# Fitting a nanobody to a Txe/YoeB toxin

A surface that mixes exposed aromatic and aliphatic side chains with charged and polar ones poses a double problem. A binder has to cover the greasy parts closely, yet any polar group it cuts off from water needs a new partner. The site considered here is such a surface, formed by a helical face and neighbouring strands of a Txe/YoeB family addiction module toxin from Lactobacillus. All structures and outcomes below are computed, so every statement about binding reflects a prediction and not a measurement.

The target, which may be one domain of the full protein: MDLIWTDRAWNEYLTWYSKGESKIVKRINKLIEDIKRHPYTGIGRPEGMQKDSQHRWARRVTHSDRLVYCIEDHRLVIYSCMTHYEGFKNDK

The starting nanobody: QVQLVESGGGLVQAGGSLRLSCVVSGSIFSISHLGWYRQAPGKQRELVAAISRTGFIAYVDSVKGRFTISKDNAKKTVYLQMNSLKPEDTADYFCNLHPSLRGYPQVWGQGTQVTVSS

Folding the sequences together gives this model.
Amino acid sequence: MDLIWTDRAWNEYLTWYSKGESKIVKRINKLIEDIKRHPYTGIGRPEGMQKDSQHRWARRVTHSDRLVYCIEDHRLVIYSCMTHYEGFKNDK
Amino acid sequence: QVQLVESGGGLVQAGGSLRLSCVVSGSIFSISHLGWYRQAPGKQRELVAAISRTGFIAYVDSVKGRFTISKDNAKKTVYLQMNSLKPEDTADYFCNLHPSLRGYPQVWGQGTQVTVSS
């Protein structure tokens, strides 16, 4: 399954690196590999985002941050991985 | 039909410098995230340095202040300047290209070996 990062998601991933958060980076990598095996079940409490027109899902990165993704045409698209409450409020 | 060709690896004494180059064939260079990864024997491949499509730059902590990533859009080339090299930097170094959205998988180069002797 091919992996696609949006600009937002990639910049956030690199921000975790810039902060020296190696455990969070490893967590994101684990979540991505788990999603490739089973997109809607597994680690990180997978949850479908309600009222989302793109049918996106989320997995927990930290207590306050989520990996937001969807599966399109057999591709894994990562939309964000550093998500505050304010960020989701503007997606609607 | 995108190809990535790394060069510039070799054997160097600790404290020395190397400059890696990665030439990208094809038109997707400008719409792609670019990075350098490395893999030492028995270890998983790790991101070393990245430059996003929009110009954001990040490094793994162990190379901050020693390594510099840059790119030349006209030459479709991404560079890694490696200074103050240490034996623990010994690895195969791989250039990587992620197209930013839709339709294209990530692309890897074949790698270039860097060996740092003490």

Residues are numbered sequentially along each chain, without an antibody numbering scheme. In the starting model, the binder's CDR2 lies along the target helix that carries Asp7, Trp10, Asn11, Leu14 and Thr15, and His33 of CDR1 meets Asp7 and Trp10. CDR3 reaches the target's strand residues Trp5 and Glu72, while the framework meets its Tyr17 and Ser18. Each mutant is made from the best design so far, the incumbent, and compared with it.

## CDR1 and CDR2 along the helix

The first mutant changes Thr54 to Ser in CDR2 and is predicted to improve binding. Thr54 only grazes the target's Asp7 and Asn11, and Ser54 has no lasting contact with the target. The swap removes a methyl group and keeps the hydroxyl, which may let the loop settle more comfortably, but the contacts do not explain the gain. The Ser54 design becomes the incumbent.

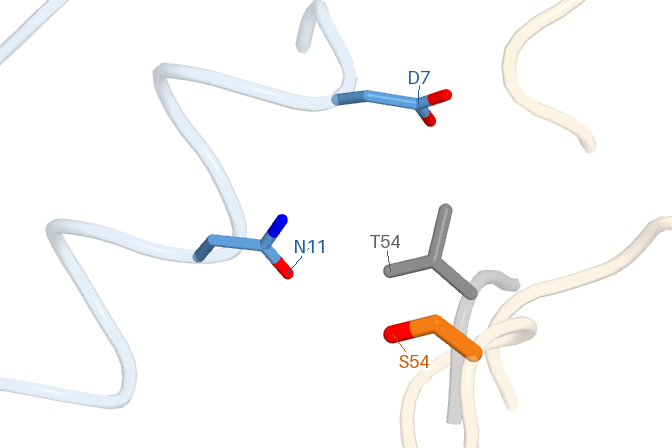
Thr54 to Ser near the target's Asp7 and Asn11, with the old side chain in gray, the new one in orange and target residues in blue. Dashes in these pictures mark polar contacts in a single prediction; a bond that most other predictions lack is treated as absent in the text.

With His33 to Phe in CDR1, predicted binding is far weaker. His33 donates a hydrogen bond to the target's Asp7 while resting against Trp10, and the mutant has no reliable bound arrangement. Phenylalanine keeps a flat ring but lacks the ring nitrogens, so a likely cost is a carboxylate left facing hydrocarbon. His33 stays.

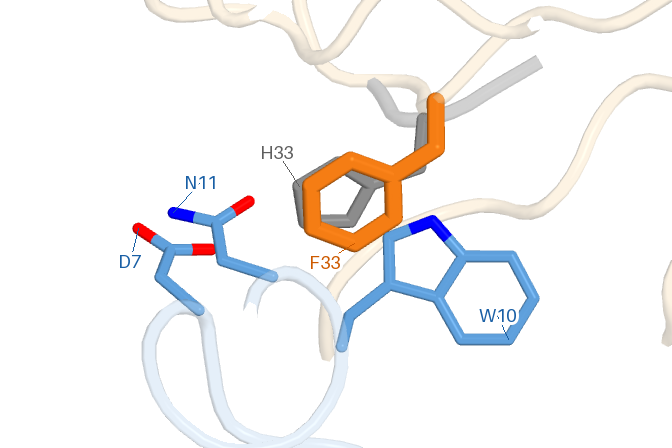
His33 to Phe, with the target's Asp7, Trp10 and Asn11.

Combining Ser52 to Phe with Phe56 to Ile, both in CDR2, ranks far lower. In the incumbent, Ser52 sits at the edge of contact with the target's Trp10, Asn11 and Leu14, and Phe56 lies on Leu14 and Thr15. The mutant cannot be placed with confidence. A phenyl ring may not fit where serine sits, and isoleucine may cover the helix differently, but these effects cannot be separated. Neither swap is kept.

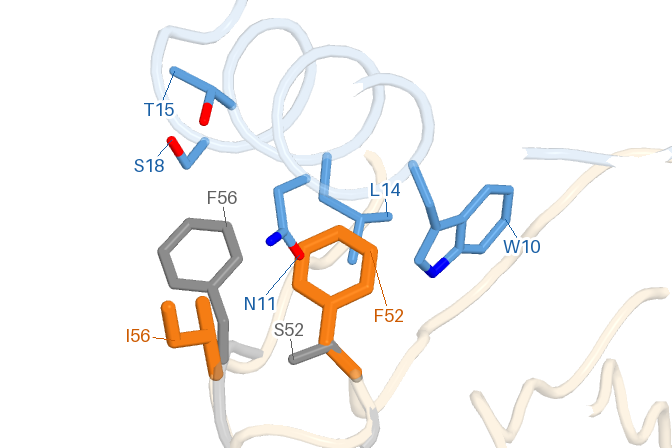
Ser52 to Phe and Phe56 to Ile, laid onto the earlier design's pose beside the target's Trp10, Asn11, Leu14, Thr15 and Ser18.

Phe56 to Trp, on its own, is predicted to impair binding. The larger ring still rests on the target's Thr15 but loses Leu14. Elsewhere, the binder's Arg102 gains a hydrogen bond and packing with the target's Tyr79, without rescuing the result. The indole seems to fit this stretch of helix less well despite its extra surface, and the incumbent keeps Phe56.

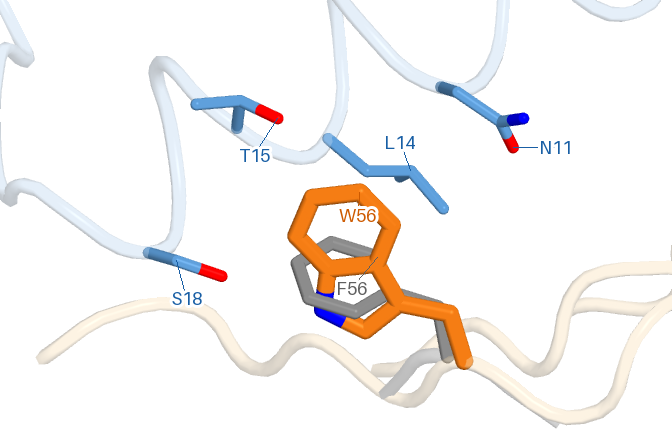
Phe56 to Trp, with the target's Asn11, Leu14, Thr15 and Ser18.

## CDR3 and the surroundings of Asp7 and Trp10

The next mutant pairs Ala50 to Thr in CDR2 with Ser100 to Arg in CDR3, and it is predicted to bind far worse. In the incumbent, Ala50 sits against the target's Leu14 and Ser100 hydrogen-bonds to Asp7. No dependable binding geometry emerges for the mutant. Arginine might seem a natural partner for aspartate, but its length could overshoot a gap that serine spans, and threonine could crowd Leu14. Either swap may be responsible, and both are dropped.

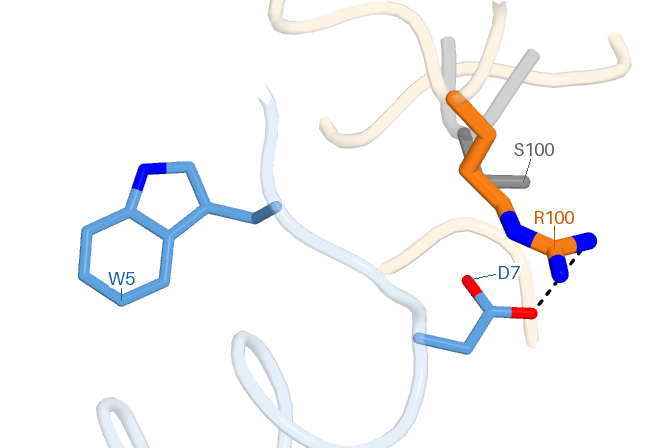
Ser100 to Arg, with the target's Trp5 and Asp7.

Within CDR3, Ser100 to Tyr together with Gln106 to Ser is predicted to be strongly deleterious. The swaps replace the small hydroxyl side chain bonded to the target's Asp7 and shorten a glutamine that brushes Leu3. The modelled complex is too uncertain to show what the new residues do, so this mutant alone cannot apportion the loss. The incumbent stands.

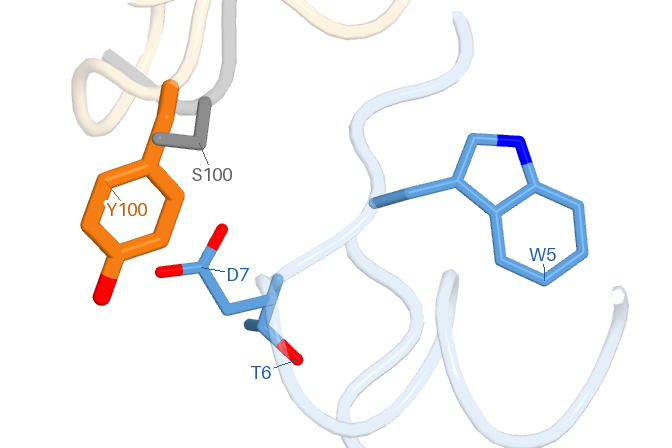
Ser100 to Tyr, with the target's Trp5, Thr6 and Asp7.

Changing Tyr59 to Arg, at the end of CDR2, ranks lower. Both side chains make only glancing contact with the target's Tyr17, and the binder's Arg102 again picks up a hydrogen bond to Tyr79. These contacts do not account for the decline. Tyrosine may help support the nanobody's own structure, and it is retained.

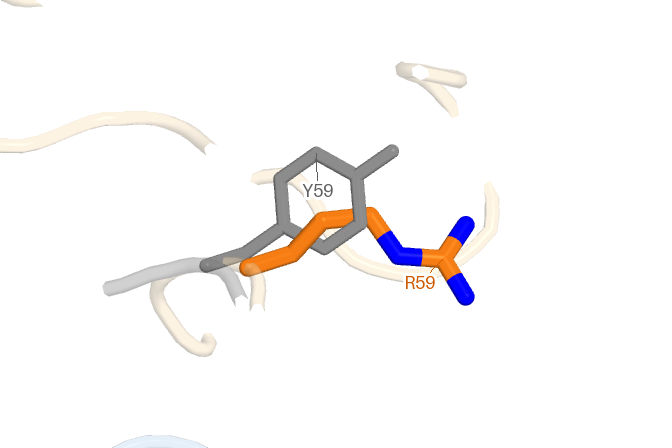
Tyr59 to Arg, with no target residue close enough to be drawn.

When His33 to Leu in CDR1 accompanies Gln106 to Asn in CDR3, predicted binding is much weaker, and the mutant is set aside. The incumbent's His33 engages the target's Asp7 and Trp10, whereas Gln106 only skims Leu3. The mutant finds no convincing position on the target. Leucine cannot hydrogen-bond to Asp7 through its side chain, which fits the phenylalanine result, although Asn106 may share the blame.

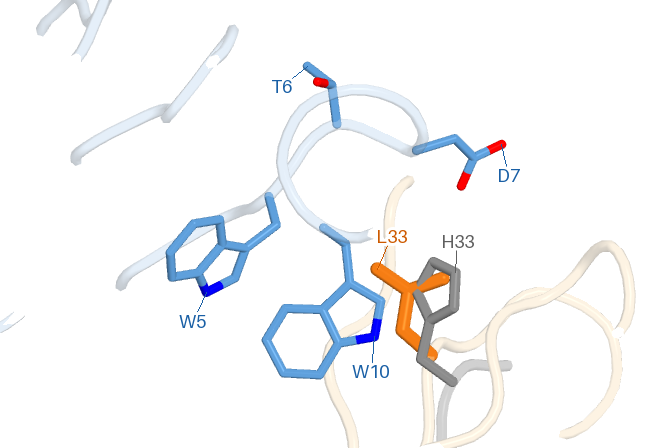
His33 to Leu, with the target's Trp5, Thr6, Asp7 and Trp10.

A mutant carrying His33 to Trp in CDR1 and Gly103 to Glu in CDR3 also ranks far lower. Its placement is unreliable, so its contacts cannot be read. Tryptophan has an NH donor, but on a larger ring that may not reach the target's Asp7 while fitting beside Trp10. Gly103 lies just within reach of the target's Ile4 and Arg75, where glutamate offers a complementary charge but adds bulk and restricts the backbone. Neither effect is isolated, and neither swap is carried forward.

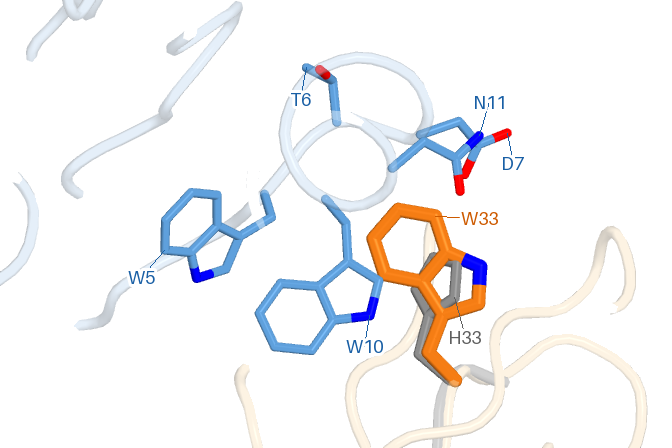
His33 to Trp, with the target's Trp5, Thr6, Asp7, Trp10 and Asn11.

His98 to Arg in CDR3 is predicted to bind worse. Histidine nestles against the target's Trp5 and Trp10, while arginine holds on to Trp10 alone. The binder's Ser52 regains a hydrogen bond to the target's Asn11 that is present in the starting model, but the net result is still a loss. Giving up Trp5 is a plausible cause, and the incumbent keeps His98.

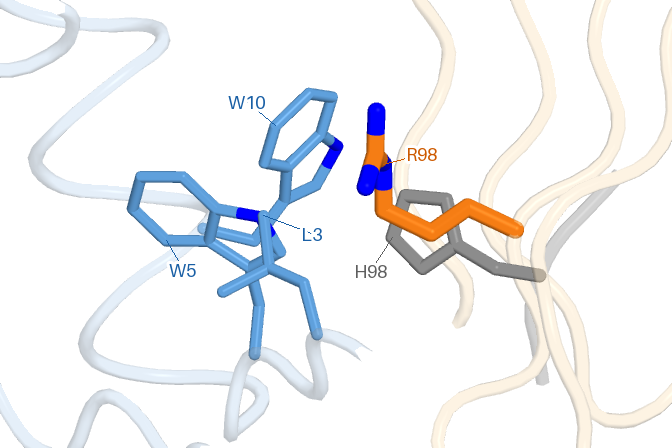
His98 to Arg, with the target's Leu3, Trp5 and Trp10.

The single swap Ser100 to Val is predicted to be deleterious. Valine has no hydroxyl to continue serine's hydrogen bond with the target's Asp7, and the mutant's bound arrangement is uncertain. Even a modest hydrophobic side chain appears ill suited to a place beside this carboxylate. Ser100 stays.

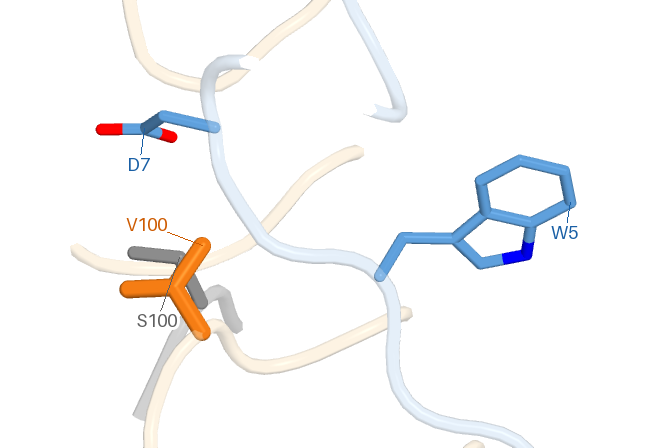
Ser100 to Val, with the target's Trp5 and Asp7.

Ser100 to Tyr, this time alone, is predicted to impair binding and is not adopted. Tyr100 lies against the target's Thr6, but the hydrogen bond to Asp7 is gone, presumably because the ring holds the hydroxyl too far out. The loss is smaller than when Gln106 to Ser is also present. That comparison suggests Gln106 contributes something, at least alongside Tyr100.

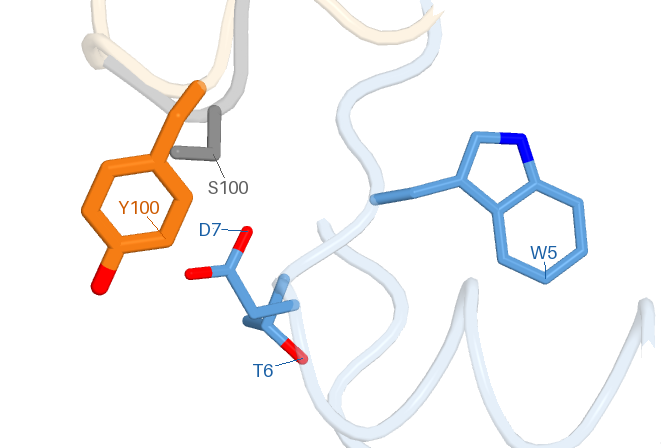
Ser100 to Tyr, with the target's Trp5, Thr6 and Asp7.

## Charged and polar groups facing the helix

Back in CDR2, Ser52 to Val combined with Arg53 to Lys ranks lower. Val52 makes the same marginal contacts as serine with the target's Trp10, Asn11 and Leu14. Lys53, however, only just reaches Asp7, where arginine forms a salt bridge. The lost charge pairing may explain the result, though either swap could have caused it. The incumbent is unchanged.

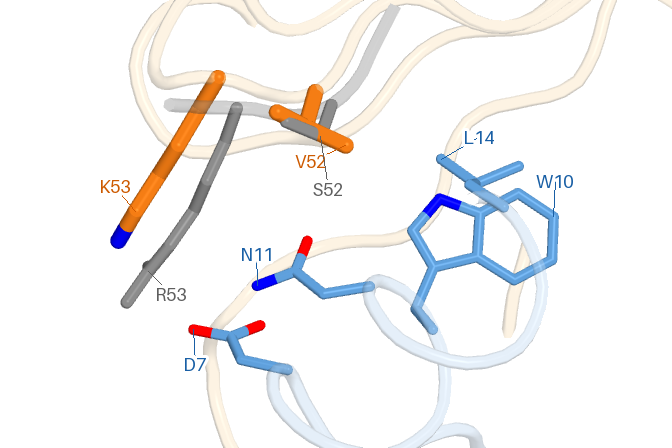
Ser52 to Val and Arg53 to Lys, with the target's Asp7, Trp10, Asn11 and Leu14.

With Arg53 to Lys alone, predicted binding is stronger. Lysine now keeps the salt bridge to the target's Asp7, which points to Val52 as the liability in the preceding mutant, perhaps because its branched side chain shifts the loop. Both arginine and lysine can form the bridge, so the contacts leave lysine's advantage unexplained. This design, with Lys53 and Ser54, becomes the incumbent.

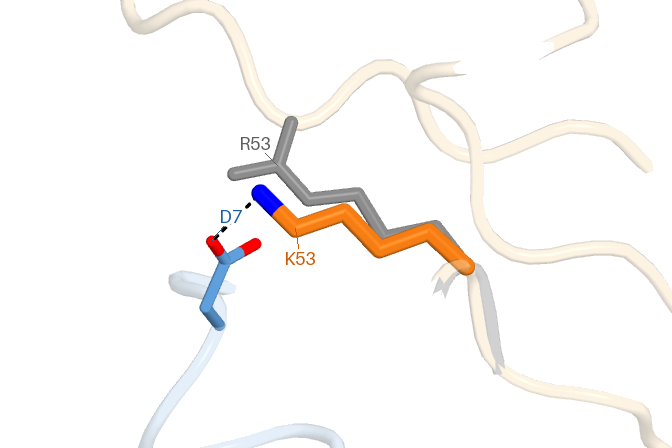
Arg53 to Lys, with the target's Asp7.

Taking the same position from Lys53 to Val is predicted to be deleterious. The short, uncharged side chain loses the salt bridge to the target's Asp7 and makes no persistent contact in its place. Together, the three residues seen here suggest that position 53 needs a positive charge with enough reach. Lys53 is retained.

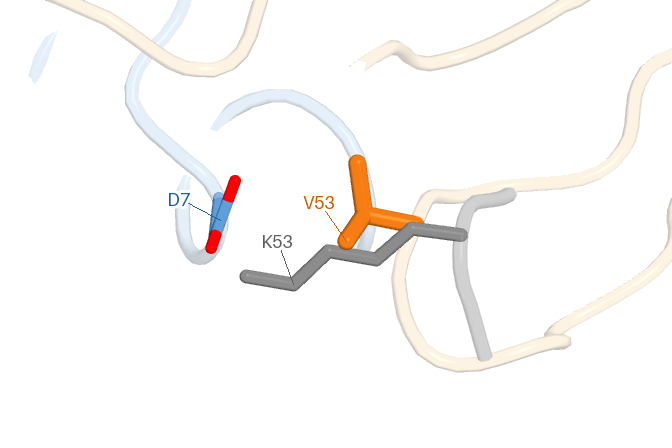
Lys53 to Val, with the target's Asp7.

Phe56 to Arg in CDR2, together with His98 to Asn in CDR3, is predicted to improve binding. In the incumbent, Phe56 rests on the target's Leu14. Arg56 lies across Leu14 and Thr15 and hydrogen-bonds to Thr15 and the backbone of Asn11, so its hydrocarbon stem and polar tip both appear useful. Asn98 gives up histidine's contact with Trp10 but keeps Trp5, the one that Arg98 loses. Nearby, the binder's Ser100 gains a hydrogen bond to the backbone of Trp5 and packs against Thr6 and Asp7. Neither swap is tested alone, so the credit belongs to the pair, and both are carried forward.

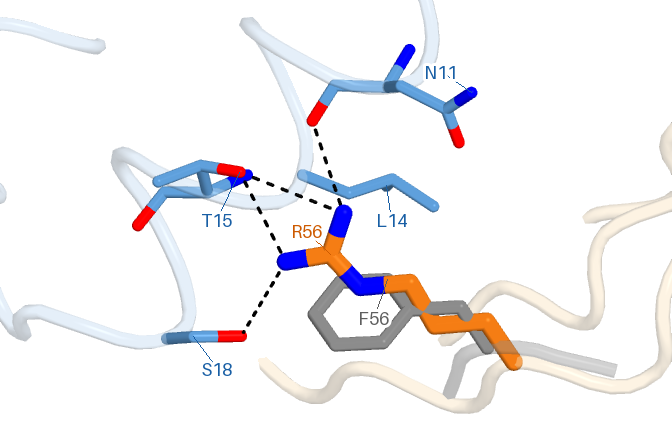
Phe56 to Arg, with the target's Asn11, Leu14, Thr15 and Ser18.

## The interface as a whole

The best design carries Arg53 to Lys, Thr54 to Ser, Phe56 to Arg and His98 to Asn. It ranks far higher than the start, and its predicted interface is moderately confident.

Its sequence: QVQLVESGGGLVQAGGSLRLSCVVSGSIFSISHLGWYRQAPGKQRELVAAISKSGRIAYVDSVKGRFTISKDNAKKTVYLQMNSLKPEDTADYFCNLNPSLRGYPQVWGQGTQVTVSS

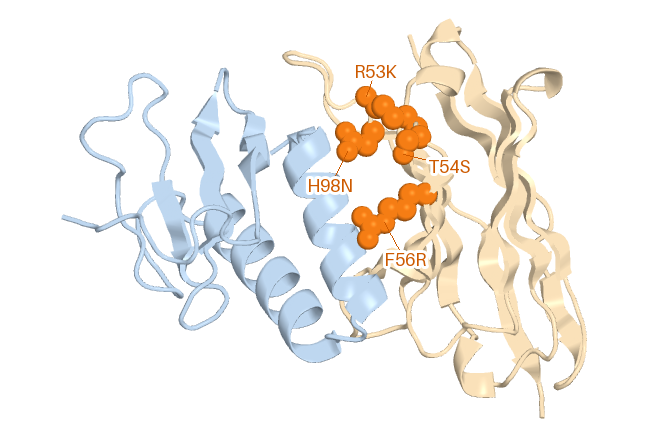
The whole final complex, with the target in pale blue, the binder in pale orange and side chains that differ from the start as orange spheres.

Above all, the predictions favor well-placed polar partners for the target's Asp7. The binder supplies histidine at 33, which also rests on Trp10, a small hydroxyl at 100 and a long positive side chain at 53, where lysine ranks above arginine. Serine is preferred at the nearby positions 52 and 54.

Along the helix, the binder's Ala50, Ala58 and Arg56 cover the target's Leu14, with Arg56 adding hydrogen bonds. Arg56 is favored in combination with Asn98, a compact residue that stays against Trp5. Framework Leu47 meets the target's Trp10, Tyr13 and Tyr17, and Val60 also meets Tyr17. In CDR3, Arg102 pairs with the target's Glu72, Gly103 and Pro105 engage Arg75, and Gln106 joins Leu3 backbone to backbone. These framework and CDR3 contacts are modelled, but none of their positions is tested by a single swap.

The predictions disfavor hydrophobic or bulky replacements around Asp7, branching at 52, tryptophan at 56 and arginine at 59 or 98. On this target they favor side chains that keep the helix covered and have the right length to reach a polar partner.